# Reading a nanobody interface on a DUF3783 protein

The target is a DUF3783 domain-containing protein from Thermotogae, possibly just one domain of it. The site centres on a helix bearing acidic E16 and E17, hydrophobic F20 and L21, and polar R23, N24 and S25. Beside it lie helical Q86 and L87 and loop residues including L88 and K90.

Target sequence: MRKPEFGRSVLLYCDEETTFLVRNSLISVNVIDCIGLENYTLKEILDQEDISGNGKANRNEERFCYAIFNGFDNNAIGNTIKEIRQLLQKDWIFASTTESNLNWKLEDLLAELTQEHDYFMKGRRVELEE

The binder is a 123-residue nanobody, numbered sequentially rather than by an antibody scheme.

Starting binder: QVQLVESGGGLVQAGGSLRLSCAASGAISSFRLLTWFRQAPGKEREFVAAVRGSDGSTTYLPSVKGRFTISRDNAKNTVYLQMSSLKPEDTAVYYCGGYERSSSRRSPSDAYWGQGTQVTVSS

Predicted starting complex, target first:
Amino acid sequence: MRKPEFGRSVLLYCDEETTFLVRNSLISVNVIDCIGLENYTLKEILDQEDISGNGKANRNEERFCYAIFNGFDNNAIGNTIKEIRQLLQKDWIFASTTESNLNWKLEDLLAELTQEHDYFMKGRRVELEE
Amino acid sequence: QVQLVESGGGLVQAGGSLRLSCAASGAISSFRLLTWFRQAPGKEREFVAAVRGSDGSTTYLPSVKGRFTISRDNAKNTVYLQMSSLKPEDTAVYYCGGYERSSSRRSPSDAYWGQGTQVTVSS
Repeated sequence: MRKPEFGRSVLLYCDEETTFLVRNSLISVNVIDCIGLENYTLKEILDQEDISGNGKANRNEERFCYAIFNGFDNNAIGNTIKEIRQLLQKDWIFASTTESNLNWKLEDLLAELTQEHDYFMKGRRVELEE
Repeated sequence: QVQLVESGGGLVQAGGSLRLSCAASGAISSFRLLTWFRQAPGKEREFVAAVRGSDGSTTYLPSVKGRFTISRDNAKNTVYLQMSSLKPEDTAVYYCGGYERSSSRRSPSDAYWGQGTQVTVSS
């Protein structure tokens, strides 16, 4: 098992197989499997080594996989996104932790990210149709 | 407990072909994912190919896509990596890996790894 390098973590919310590949491909990063942790805040997930899942049931048919970066600089985020996308053909939503969102429950953040994604795509679609 | 043993490595000239085999001591039909990784001297381990147990879909490292093919034979409990158009950059120890469903998604003991087989591609 790899230990985190200087606090770099990825909170990953995805199917089991994809999580296994990402974890074994990002060897210098602490990849945290967040399925089952939906009722915890991002801070609780990041602060606890042996946090137990008590959230929603695992669903392998989610619209999106999510990766939330903690402790990365912008160049590192960009490179990591490229690596993840090259491994698998999934619909990804990527985000970073912030002082504000660290206090959000994971389920609330994932819902917000999905709504922001849908709003952005809807706005783009309206603009193209005009 | 399943053991994985790789074979088929060796020395080959650039442009050549090799077929790696990974024999399992037990059934591989229960594995959700069967994989090949590689590690070149002085470099970190690198994903090469995977095949999904549920539907047989495959994923490849971009630099090997079109040159390498992962496959499995459940009756023989064996995973293969057919390698063609080999380049010196493909020189590495190749490891067969498997992921099986566990009671905990966070347990590293759900992964099985072989000891590796050396592939050397001469220019």

All structures and binding effects here are model predictions, and none is an experimental finding. Each mutant is compared with the parent, meaning the best design up to that point.

## The binder's loops along the helix

The binder's R106, in CDR3, hydrogen-bonds to the backbone of the target's D33 and I35 and leans on its L37. Does R106N affect binding? It seems to: predicted binding improves, and this mutant becomes the parent. N106 rests against the target's T19 instead. Elsewhere, the binder's T59 gains contact with the target's L87, including a backbone hydrogen bond, and the binder's R101 reaches the target's E16. Giving up the long arginine may let the nanobody settle better on the main site.

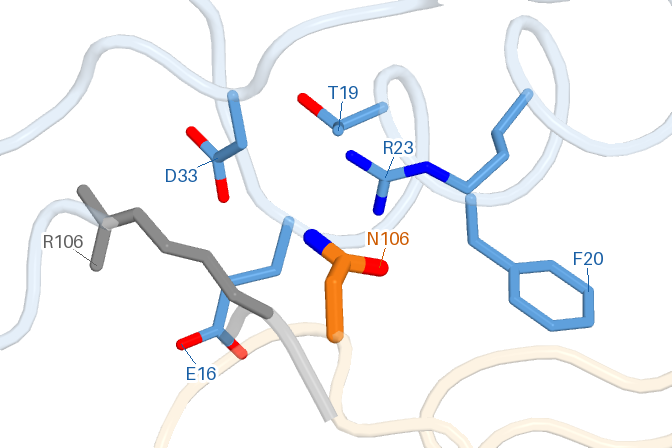
R106N near the target's E16, T19, F20, R23 and D33, with the old binder laid onto the new pose, the old side chain gray, the new one orange and target residues blue. Each close-up shows one of several predicted models, with close polar atoms joined by dashes; some don't hold up in repeat predictions, and the text doesn't count them.

In CDR1, the binder's R32 forms salt bridges with the target's E16 and E17, while Y99 in CDR3 lies against the target's E16 and F20. Does combining R32H with Y99V favour binding or disfavour it? The prediction disfavours it strongly, so the parent stays. The model cannot place this mutant reliably. Losing both a positive charge and a broad ring beside the glutamates could be responsible, but the pair does not tell us which swap matters.

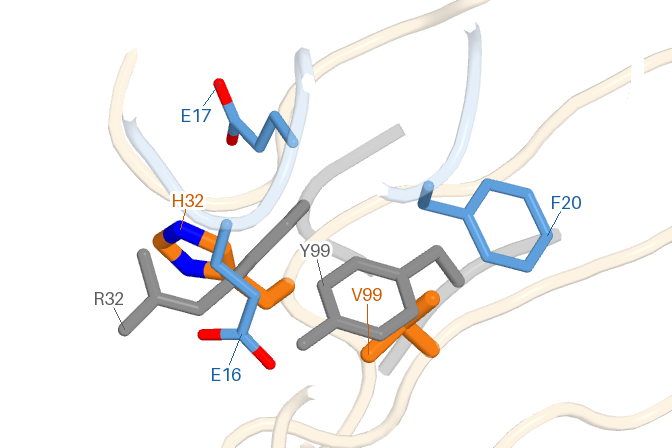
R32H and Y99V with the target's E16, E17 and F20.

The binder's A111, in CDR3, touches the target's F20. Is the A111E mutant going to bind worse? No, it is predicted to bind better, and it is the new parent. E111 keeps the F20 contact and hydrogen-bonds to the target's N24. The binder's Y99 also gains a hydrogen bond to the target's E16, and its F37 meets the target's L21, although its A50 and R105 lose contacts. A polar side chain plausibly suits this spot, where the target's N24 and positive R23 border the aromatic ring.

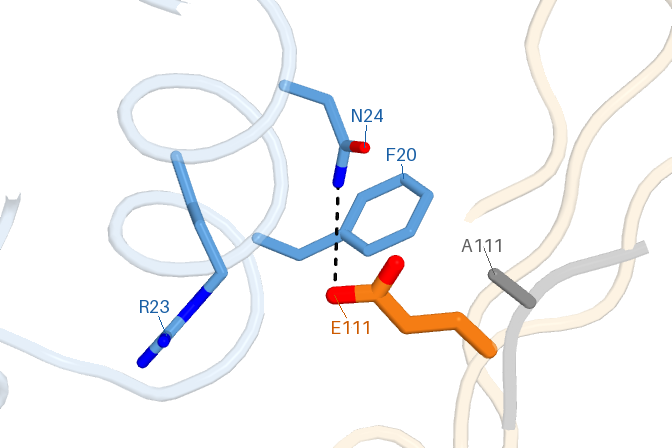
A111E with the target's F20, R23 and N24.

## The middle of CDR3

The binder's S102 only grazes the target's K56. Would you expect S102W to improve, impair or maintain binding? It likely impairs it, and the swap is dropped. The tryptophan finds no lasting partner. Meanwhile the binder's R32 loses some contact with the target's E17, and its T59 loses the hydrogen bond to the target's L87. The added bulk may shift the binder while giving nothing back.

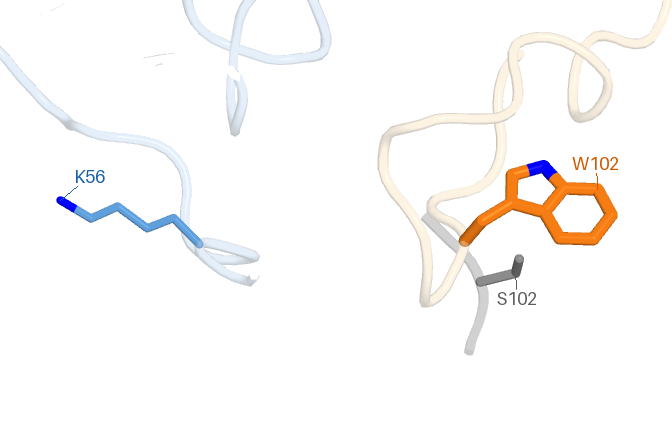
S102W with the target's K56.

The binder's S104 has no consistent contact with the target. Does S104T make a difference? It doesn't appear to: predicted binding is about the same, and the parent keeps serine. Threonine makes no regular contact either, so its extra methyl group probably has nothing to act on.

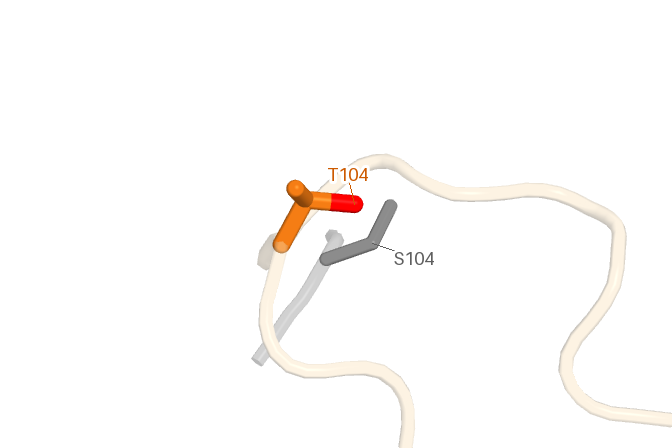
S104T, with no target residue near enough to be drawn.

## Around the target's F20 and E17

The binder's L33, in CDR1, sits against the target's F20 and L21, whereas S57 in CDR2 has no stable partner. Do L33I and S57H together help or hinder binding? They help, according to the model, and both pass into the new parent. I33 touches the target's E17, F20, L21 and L88, and the binder's T35 now meets F20 too. H57 merely brushes the target's L88. Isoleucine branches closer to the backbone than leucine and may fit this hydrophobic patch more snugly, but neither swap is tested alone, so the gain belongs to the pair.

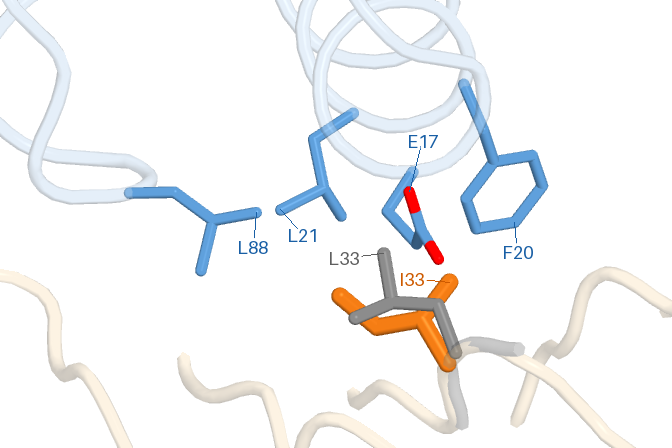
L33I with the target's E17, F20, L21 and L88.

The binder's G98, at the base of CDR3, lightly touches the target's F20. Its E111 also contacts F20 and, in this parent, both hydrogen-bonds to the target's N24 and forms a salt bridge with its R23. Will a mutant with G98L and E111Q bind worse? Yes, worse in the prediction, and neither swap is kept. L98 makes no dependable contact, and Q111 retains only F20. The binder's I33, T35 and F37 lose touch with the target's L88, F20 and S25, respectively. Crowding at 98, lost polar bonds at 111, or both could be the cause.

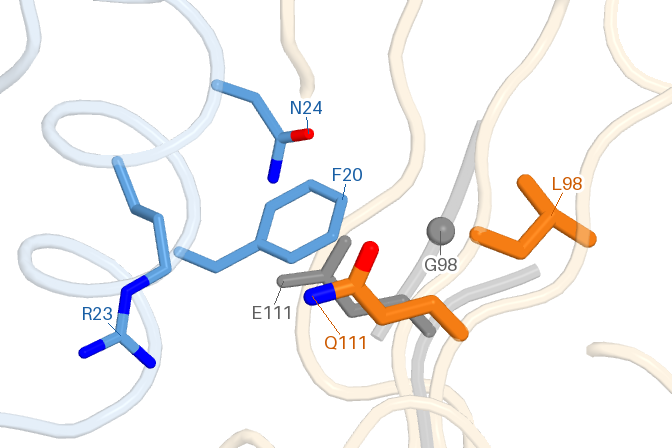
E111Q and G98L with the target's F20, R23 and N24.

The binder's Y99 lies against the target's E16 and F20 and hydrogen-bonds to E16. Is Y99H likely to improve, impair or maintain binding? It is predicted to impair it, so tyrosine stays. Histidine still touches both residues, but the hydrogen bond is gone, and the binder's R32 loses some contact with the target's E17. Tyrosine probably has the reach to cover F20 while offering a hydroxyl to the glutamate, which the shorter histidine cannot match.

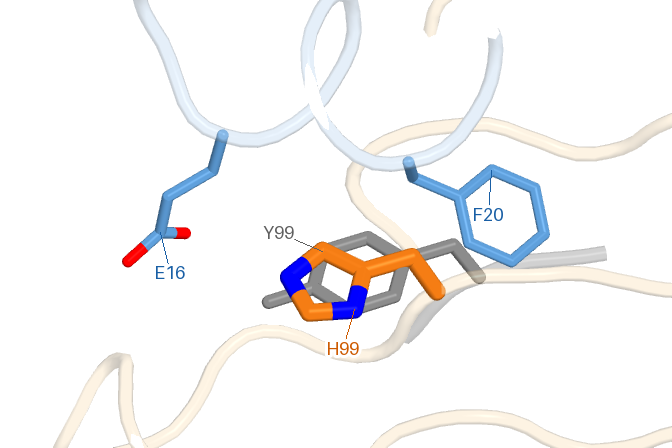
Y99H with the target's E16 and F20.

The binder's R32 now rests on the target's E17 and forms a salt bridge with it. Does R32S alter binding? Apparently not: the computed result is about level, and the parent is unchanged. Serine stays against E17 and hydrogen-bonds to it. A neutral donor seems able to stand in for the charge here, perhaps because salt bridges open to water often add little.

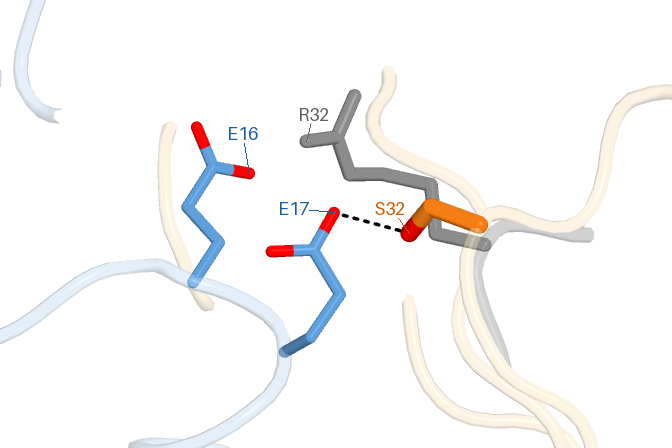
R32S with the target's E16 and E17.

Return to the binder's G98, with its faint contact to the target's F20. Does G98W favour binding or disfavour it? It disfavours it heavily in the model and is discarded. No trustworthy placement emerges, so there are no new contacts to read. Glycine has no side chain, and there may simply be no room for the largest one so close to F20.

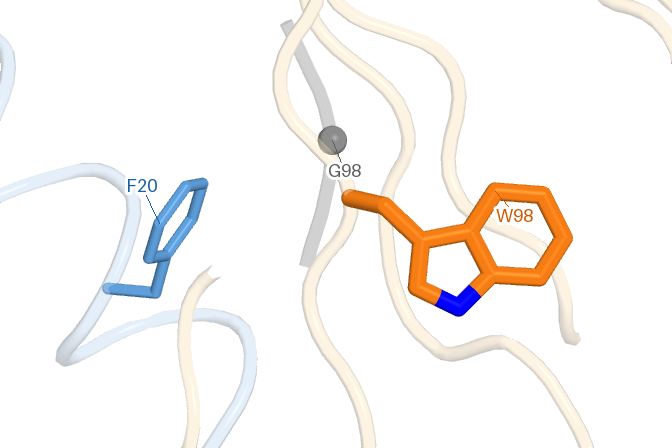
G98W with the target's F20.

Now put leucine at that same glycine beside the target's F20, leaving the binder's E111 in place. Is G98L alone going to bind worse? Yes, predicted binding falls, though less than with tryptophan, and glycine stays. Leucine does no more than skim F20, while the binder's I33 loses the target's L88. Bulk at 98 seems to disturb the surrounding fit. This swap could therefore account for the earlier setback without any contribution from E111Q.

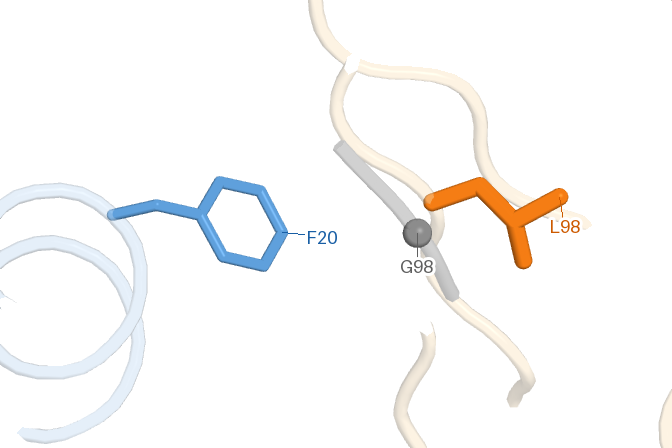
G98L with the target's F20.

## CDR1 and CDR2 at the hydrophobic patch

The binder's I33 nestles among the target's E17, F20, L21 and L88. What would you estimate for I33Y: better, worse or unchanged binding? Likely much worse, and isoleucine remains. The model finds no convincing arrangement of the complex. A position surrounded by these neighbours probably suits a compact aliphatic group and cannot hold a long, rigid ring.

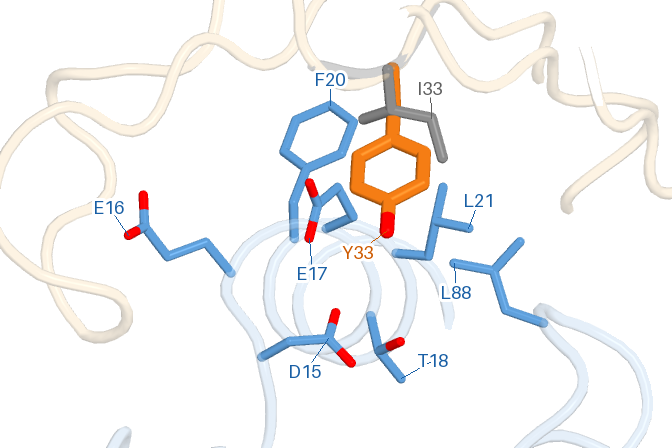
I33Y laid onto the parent's pose, with the target's D15, E16, E17, T18, F20, L21 and L88.

The binder's R52, in CDR2, sits near the target's K90, positive charge beside positive charge. Does R52T change how it binds? It doesn't seem to, as the prediction stays about even, and the parent keeps arginine. Threonine removes the like-charge pairing and just reaches the target's L88, but the binder's I33 loses its own L88 contact. The effects may cancel, or the repulsion may be minor to begin with.

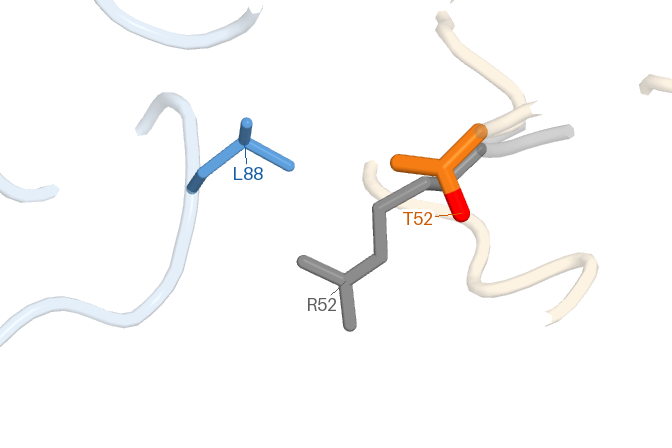
R52T with the target's L88.

The binder's I33 touches the target's E17, F20, L21 and L88, and its E111 engages the target's F20, R23 and N24. Do I33R and E111V together work for binding or against it? Strongly against it, by the prediction, and both are left behind. The mutant has no reliable docked position. Arginine might seem a partner for E17, but it would bring a long, charged group into a hydrophobic patch, while valine cannot make glutamate's polar bonds. Their separate effects are unknown.

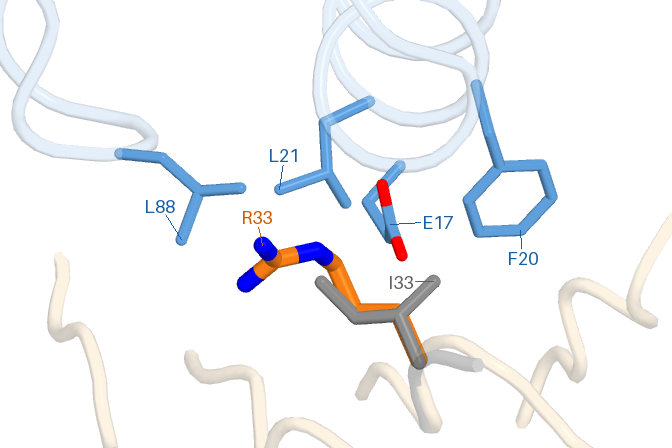
I33R laid onto the parent's pose, with the target's E17, F20, L21 and L88.

The binder's T35, in CDR1, is tucked against the target's F20 and L21. Will T35K bind worse? Yes, far worse in the model, so threonine is retained. The placement of the binder becomes uncertain. Lysine is probably too long for this spot, and burying its charge against hydrophobic side chains would be costly.

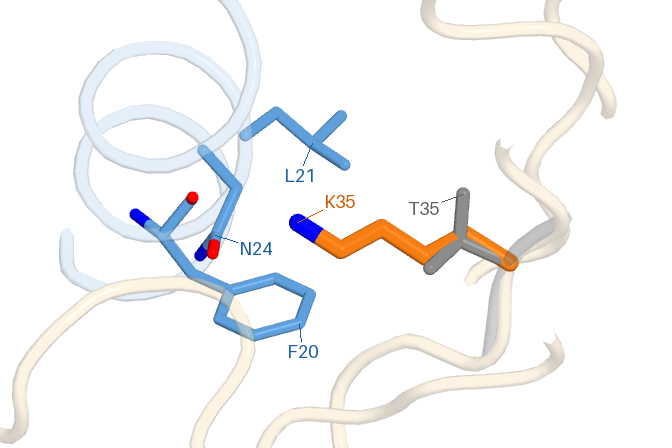
T35K laid onto the parent's pose, with the target's F20, L21 and N24.

## The helix's charged edges

The binder's E111 contacts the target's F20, pairs with its R23 and hydrogen-bonds to its N24. Should E111S improve, impair or maintain binding? It likely maintains it, and the parent stays as it is. Serine keeps only a slight touch on F20, so glutamate's polar bonds appear dispensable in this parent. The contacts do not explain why serine matches glutamate when glutamate earlier outdid alanine, though the parent has changed since then.

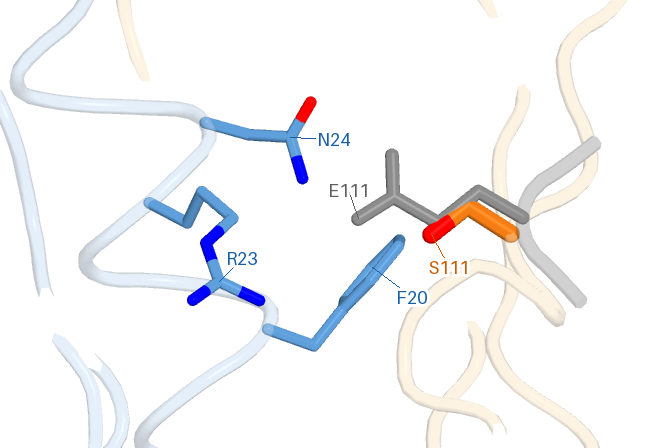
E111S with the target's F20, R23 and N24.

Take the binder's E111 again, with the same ties to the target's F20, R23 and N24. Does E111R affect binding? It seems to: predicted binding weakens sharply, and the swap is not adopted. The model cannot settle on a binding position. Since serine is tolerated, the lost salt bridge is unlikely to be the whole cause. More plausibly, a large positive side chain crowds and repels R23.

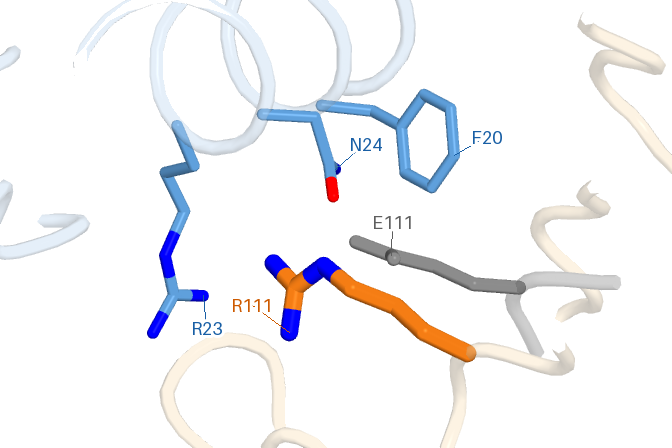
E111R with the target's F20, R23 and N24.

The binder's R32 still lies on the target's E17 and pairs with its charge. Does R32N favour binding or disfavour it? Neither, the prediction suggests, so arginine stays. Like serine, asparagine touches E17 and hydrogen-bonds to it, which supports the idea that a polar partner is enough. This also casts suspicion on Y99V in the earlier double mutant, although histidine at 32 is never tested alone.

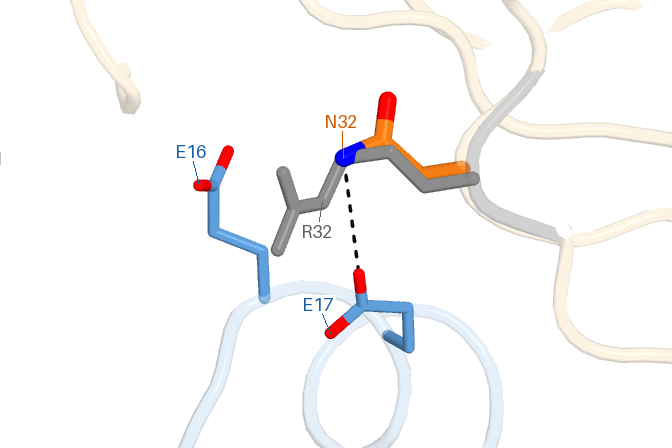
R32N with the target's E16 and E17.

## What this target wants from a binder

The best design overall carries L33I, S57H, R106N and A111E. It is predicted to bind far better than the starting nanobody, and the model is confident about its interface.

Final binder: QVQLVESGGGLVQAGGSLRLSCAASGAISSFRILTWFRQAPGKEREFVAAVRGSDGHTTYLPSVKGRFTISRDNAKNTVYLQMSSLKPEDTAVYYCGGYERSSSRNSPSDEYWGQGTQVTVSS

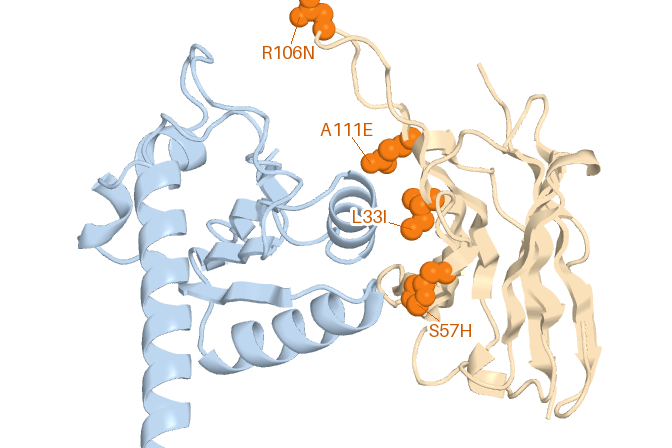
The whole final complex, with the target pale blue, the binder pale orange and side chains that differ from the start shown as orange spheres.

The predictions favour a close fit around the target's F20 and L21. On the binder, that means a compact aliphatic residue such as isoleucine at 33, a small one such as threonine at 35, and glycine at 98. The framework aromatics F37, F47 and W113 cover the helix and the target's L87, while the binder's T59 and P62 meet the target's Q86 to L88 stretch. These last five binder positions are never varied, so their importance is inferred from contacts alone.

At the edges, the predictions favour polar partners. The binder's Y99 spans the target's F20 and E16, with the binder's R101 adding a salt bridge to E16. Arginine, serine and asparagine all serve at binder position 32, opposite the target's E17, and glutamate or serine serves at 111. Asparagine is preferred to arginine at 106, while the swaps tried at 52 and 104 matter little.

The modelled results argue against bulk at binder positions 98 and 102, tyrosine at 33, histidine at 99, lysine at 35 and arginine at 111. The largest predicted losses from single swaps all come from placing a bigger side chain next to the target's F20.